The starting design is a 91-residue minibinder that lays one strand along a strand of its target, a TIGR00268 family protein from unclassified Candidatus Altiarchaeales. All structures and effects here come from computer prediction, and real binding may differ.

Target sequence: MACLASRIPCGKRLTKERLDRIERAEDSIQKILDSNVVVRVRDHDRIARIECSDISLIFRNRDKIIEKLKDLGFDYVTVDLEGYRGVV

Starting design: ESLAQYIISKFNIAVMKDENGKPIFLFNLDKKIPIPAKDLGQEYYPDVEPEPLSDAELEEIFLFLNEKVKSGEIKTIEDLVRLLKERFLNQ

Structure prediction before any mutation:
């Protein structure tokens, strides 16, 4: 598997639980935005870093996004001010 | 500790470093919960609770930062501090 997060060693550092959380976070945000924007969530343990092609849309919906991502176990919900850094 | 730490905390920003030491600028969406510096791997983002910002202030800061990052005007922490100081602290 090619490692999108080249800062993190590939393979067995990504557990099923961690991958499930990332997928659920991305899906929850997509549903909240109800828009054709690209969303990725980077998992930094307690910190969720949201990358989005339209981060103003993330900001406008922040209360719902915060609630959902905290329900998934993130302590801090952030948006990357560079927006969307690239696809993986 | 420093003006940079104060400014970054006051304006709801956190900074991470990538593996090359390049800063990643994060806007903290939950204005009530500062991110501890140890969770960011940064020595100059201590656990400081800033004064709460109004929703209007938070939106103004977010829109300013988003615009400046998109334009490439913010590439370093020094850029961030300078631009925030000029826009929000000197006027």
């Amino acid at each position: 598997m090619a490692c999108l997060a080249s800062r993190i060693p590939c393979g067995k550092r990504l557990t099923k639980e961690r991958l499930d959380r990332i997928e659920r976070a991305e899906d929850s945000i997509q549903k909240i935005l109800d828009s054709n924007v690209v969303v990725r969530v980077r998992d930094h343990d307690r910190i969720a870093r949201i990358e989005c092609s339209d981060i103003s849309l993330i900001f406008r919906n922040r209360d719902k996004i915060i609630e959902k991502l905290k329900d998934l176990g993130f302590d801090y919900v952030t948006v990357d001010l560079e927006g969307y850094r690239g696809v993986v | 500790e420093s003006l940079a730490q104060y400014i970054i905390s006051k304006f709801n920003i956190a900074v991470m470093k990538d593996e090359n030491g390049k800063p990643i600028f994060l806007f903290n969406l939950d204005k009530k919960i500062p991110i501890p510096a140890k969770d960011l791997g940064q020595e100059y983002y201590p656990d400081v609770e800033p004064e709460p910002l109004s929703d209007a202030e938070l939106e103004e800061i977010f829109l300013f930062l988003n615009e400046k990052v998109k334009s490439g005007e913010i590439k370093t922490i020094e850029d961030l501090v300078r631009l925030l100081k000029e826009r929000f602290l000197n006027q």

Binder F25, F27 and L29 form backbone hydrogen bonds with target L81, V79 and V77, respectively. Beside them, the binder's second helix covers target I55 and F59, while a loop rests on target Y76.

We begin with I33K and N66S. This variant ranks higher and becomes the current lead. Binder K33 still lies against target Y76, now near the like-charged target K70, and binder S66 touches target I55 as the asparagine did. These contacts offer no clear reason for the gain.

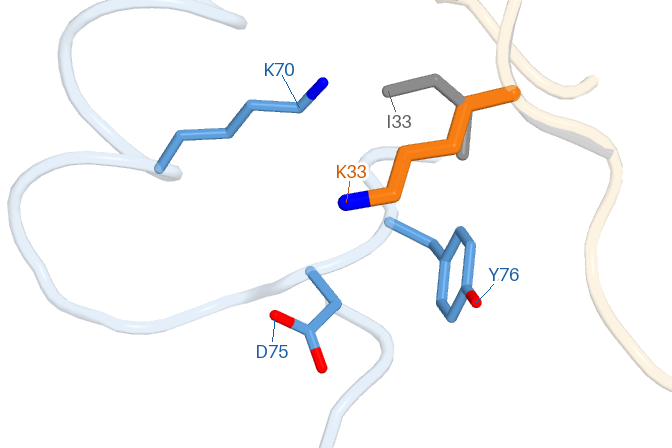
I33K beside target K70, D75 and Y76, with the old side chain gray, the new one orange and target residues blue. Only one of the repeated predictions is pictured each time, with dashes for its possible hydrogen bonds; a bond that most other predictions lack is treated as absent in the text.

Next come M16P, L26F, P36A and R87K, which together are expected to reduce affinity. Binder F26 reaches target H44 and I47, but P16 gives up the methionine's hold on those same residues. Proline also suits strands poorly, which may contribute.

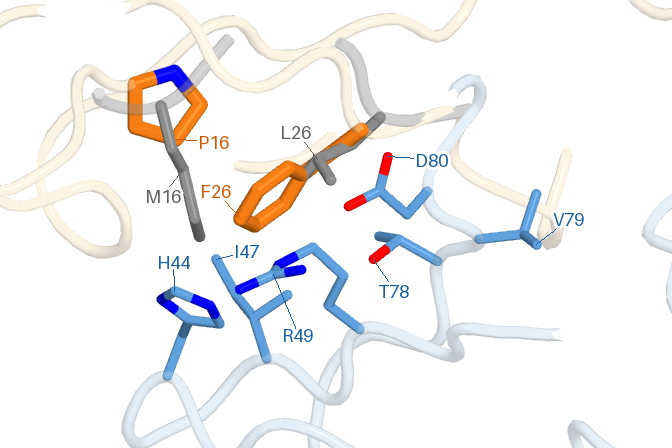
L26F and M16P near target H44, I47, R49 and T78.

Combining F25L, L58S, F62Y and L65Y gives a much poorer predicted binder. Binder L25 preserves the strand pairing and Y62 hydrogen-bonds to the backbone of target I55, but Y65 loses target L81. Serine at 58 offers target F59 little nonpolar surface, so weaker hydrophobic packing is a plausible cause.

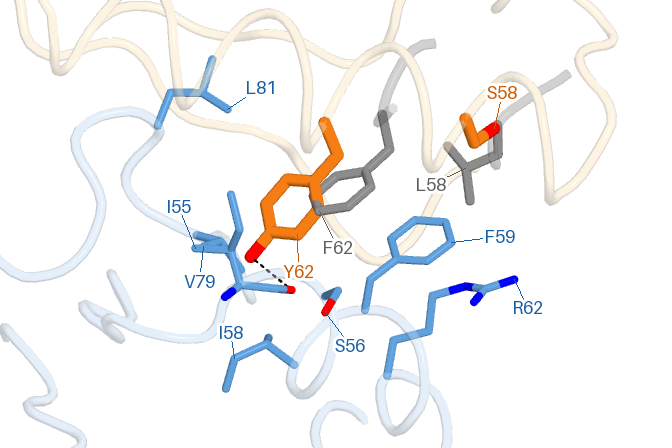
F62Y and L58S with target I55, F59 and L81.

F27N, L29R, E59L and F62T are strongly disfavored by the calculation, which finds no reliable placement for the binder. Its F27, L29 and F62 all packed around target F59, and making them polar probably dismantles that greasy cluster.

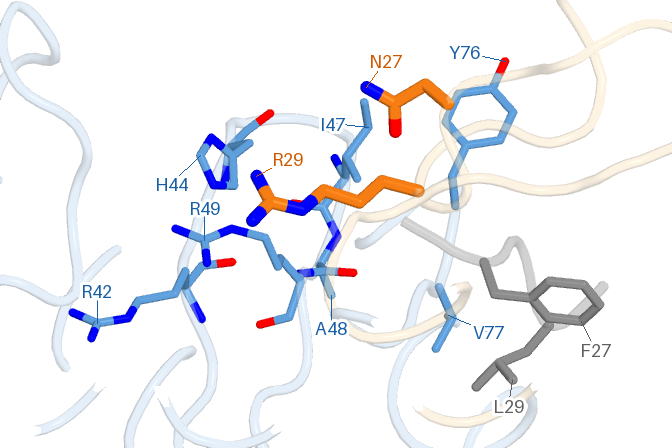
L29R and F27N, superimposed on the earlier design's pose, with target R49, Y76 and V77.

The pair D39E and F62L is predicted to boost binding, and both are carried forward. The longer binder E39 keeps the salt bridge to target R46 and adds packing against it and target Y76. Binder L62 still covers target I55 and F59, while binder E59 gains bonds to target S56 and R60. The smaller leucine may let the helix settle, though either replacement could be responsible.

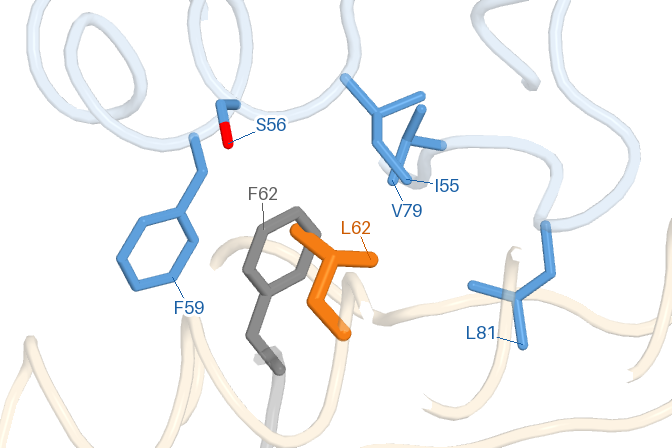
F62L facing target I55, S56 and F59.

With E59K and L65W, the variant ranks far lower. Binder K59 loses the hydrogen bond to target S56 and the salt bridge to target R60, putting a positive charge where a negative one fitted. The bulky binder W65 only grazes target L81, as the leucine did.

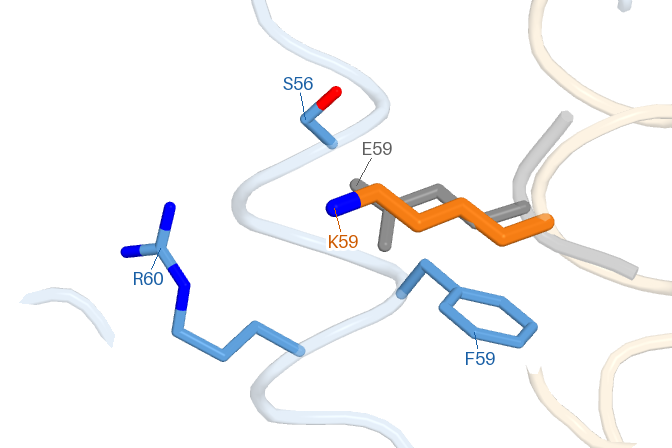
E59K with target S56, F59 and R60.

Now take L26I, F27L, E39R and L58D, a set predicted to diminish binding. Binder L27 keeps its backbone bond but no longer reaches target F59 or L81, and D58 sets a charge against the F59 ring. Binder R39 trades target R46 for salt bridges to target D45 and D75, apparently without making up the loss.

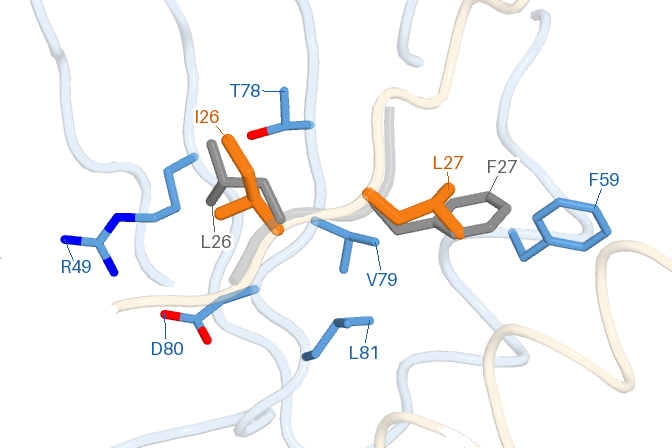
F27L and L26I near target R49, F59, V79 and L81.

L63H with L65P makes a poorer predicted binder. Binder H63 exchanges packing on target I55 and S56 for a hydrogen bond to the serine. Binder P65 touches target L81, but a proline here probably strains the second helix.

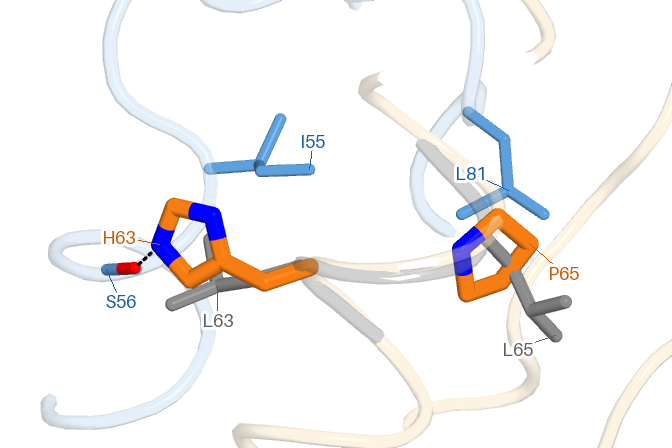
L63H and L65P alongside target I55, S56 and L81.

E1Q, V69I, V81A and K85I are expected to enhance affinity, and all four enter the current lead. Of these, only binder I69 makes steady contact, meeting target L81 and E82 as the valine did. Binder I13 now reaches L81 too. A snugger fit there is plausible, but the other replacements could act through the binder's fold.

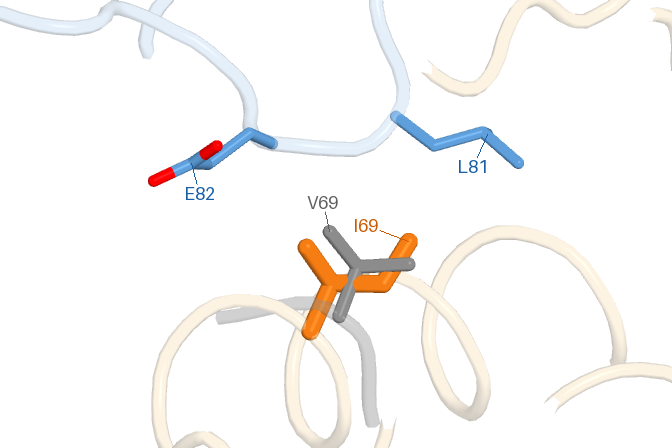
V69I against target L81 and E82.

The calculation disfavors I13S, L58F, E59D and L63R. Binder S13 lets go of target L81, and the shorter D59 loses target S56 and R60. Binder R63 hydrogen-bonds to S56, but leaves target I55 and brings its charge close to R60. Extra packing by binder F58 on target R62 seems insufficient compensation.

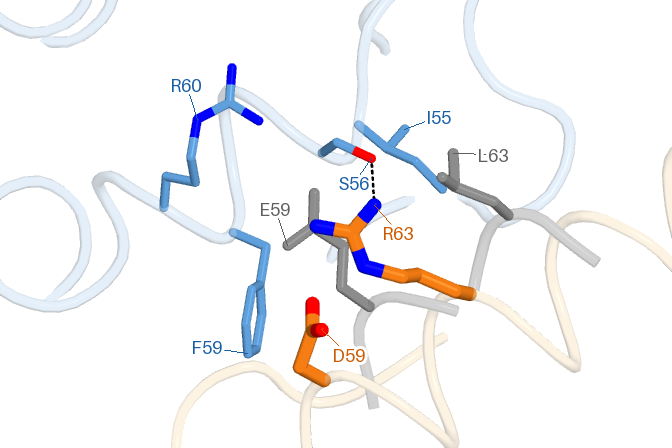
E59D and L63R near target I55, S56, F59 and R60.

A variant carrying D55Y and K70H ranks lower. Binder Y55 packs on target F59 and R62 but gives up the salt bridge to R62, while binder H70 adds a hydrogen bond to the backbone of target E82. The contacts alone do not settle which replacement costs more.

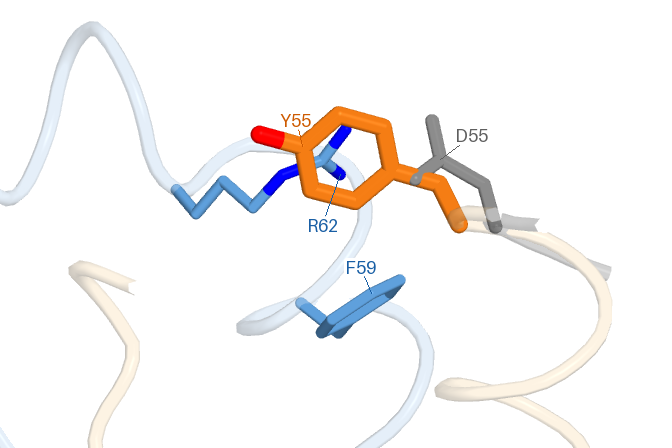
D55Y beside target F59 and R62.

I13K and K33R are predicted to diminish binding sharply, even though binder R33 gains a salt bridge to target D75. Binder K13 still touches target L81, so the trouble may be a charge intruding on nonpolar packing.

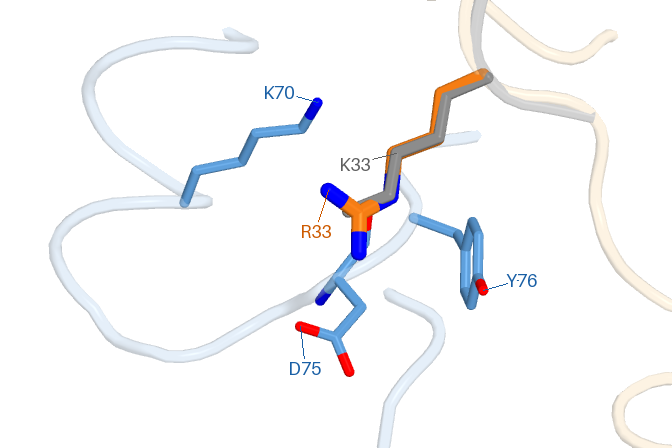
K33R with target K70, D75 and Y76.

Paired instead with D30E, K33R leaves predicted affinity about the same, and the current lead stays. Binder E30 preserves the salt bridge to target K70, and R33 remains on target Y76 while losing the backbone bond to target D75. This tolerance points to I13K as the likelier cause of the previous drop.

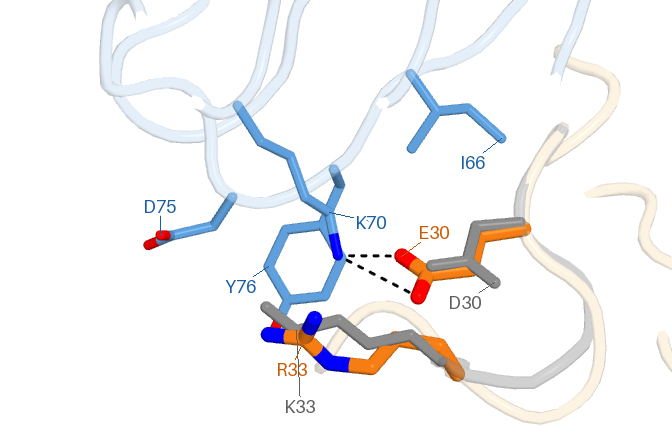
K33R and D30E near target K70, D75 and Y76.

D55Q and K70Q rank about level with the current lead and are not kept. Binder Q55 touches target R62 without a salt bridge, and binder Q70 still meets target E82. That bridge looks dispensable, so its loss alone probably does not explain the result with D55Y and K70H.

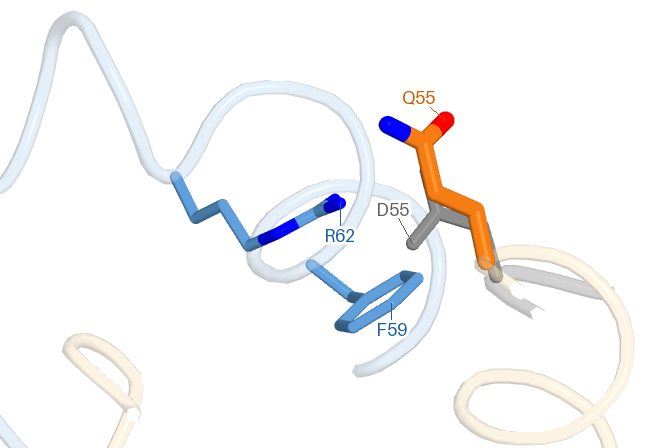
D55Q next to target F59 and R62.

For E39Q and K70R, the calculation shows no real preference, so neither is adopted. Binder Q39 loses the salt bridge to target R46 but still packs on it and target I47, while binder R70 stays on target E82. Reach may matter more than charge at binder position 39.

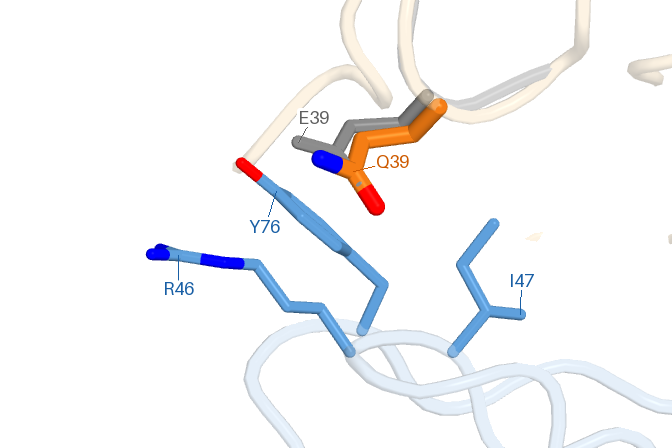
E39Q with target R46, I47 and Y76.

Introducing F27W and E59M makes little difference to predicted binding, and the current lead stands. Binder W27 keeps the phenylalanine's contacts and adds target R62. Binder M59 packs on target S56 and F59 without the glutamate's polar bonds, suggesting that a long neutral side chain can serve here.

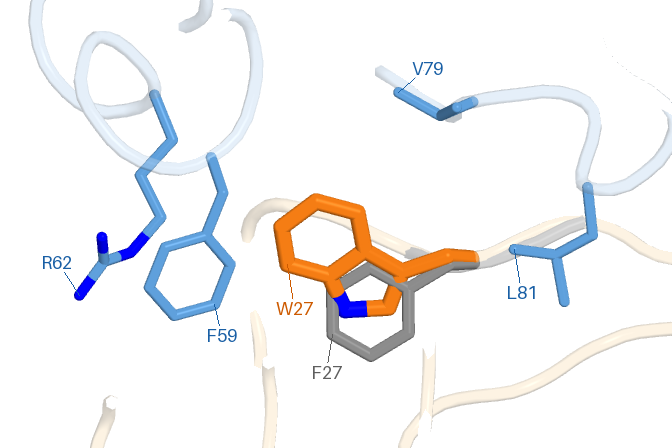
F27W among target F59, R62, V79 and L81.

F25K together with K33H is expected to reduce affinity greatly. The binder shifts, and neither position holds steady contact with the target. Binder F25 supplied both backbone pairing and packing at target L81, so losing that anchor may explain the movement.

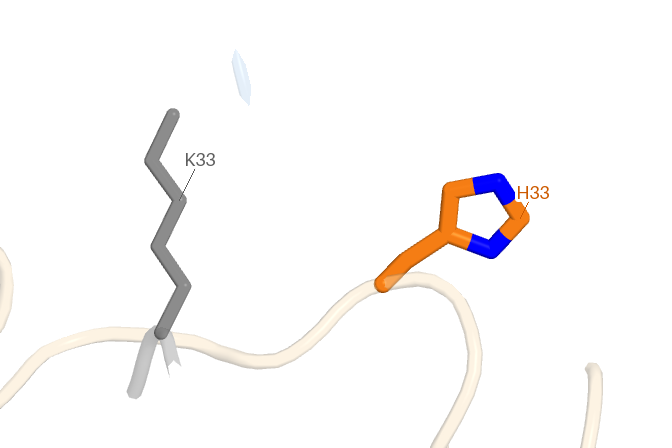
K33H, with the old binder superimposed on the new pose and no target residue near enough to draw.

I24L, F27N, K33R and L58V rank far lower, and the model cannot place the binder with any certainty. Both variants carrying F27N behave this way, which suggests, without isolating it, that a small polar residue cannot replace the ring against target F59, V79 and L81.

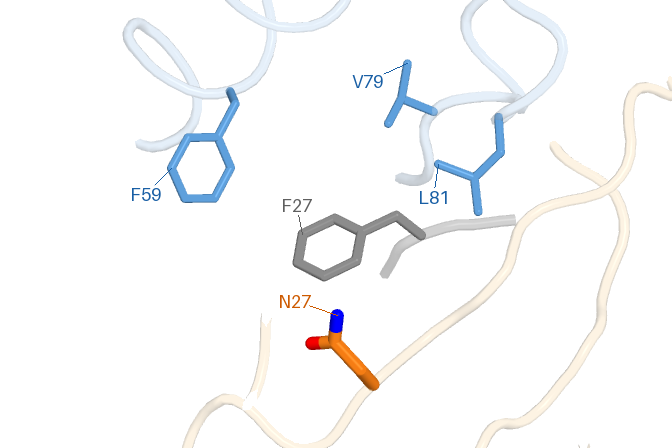
F27N, superimposed on the earlier design's pose, with target F59, V79 and L81.

The best design overall carries E1Q, I33K, D39E, F62L, N66S, V69I, V81A and K85I. It ranks far higher than the start, with a confidently predicted interface.

Final design: QSLAQYIISKFNIAVMKDENGKPIFLFNLDKKKPIPAKELGQEYYPDVEPEPLSDAELEEILLFLSEKIKSGEIKTIEDLARLLIERFLNQ

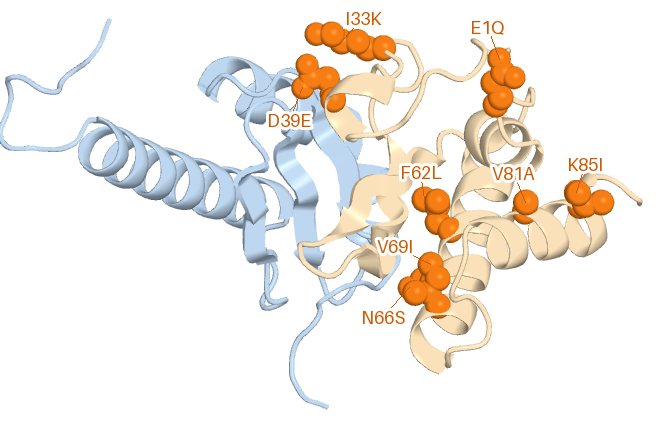
The final complex, with the target pale blue, the binder pale orange and side chains that differ from the start as orange spheres.

So what does this target want? The predictions favor a binder strand paired with target V77, V79 and L81, carrying hydrophobic side chains at 25 and 29 and a large aromatic at 27. Around it, they favor nonpolar binder residues: leucines at 58, 62 and 63 over target F59 and I55, isoleucines at 13 and 69 against target L81, and methionine at 16 on target H44 and I47.

The rim looks more forgiving. Lysine or arginine fits at binder 33, an acid at 30 and glutamate or glutamine at 39, and the salt bridges from 39, 55 and 59 appear optional. Although the replacements came in groups, the calculations argue against polar or charged residues in the hydrophobic patch, proline within the binder's strand or helix, and positive charge facing target R60.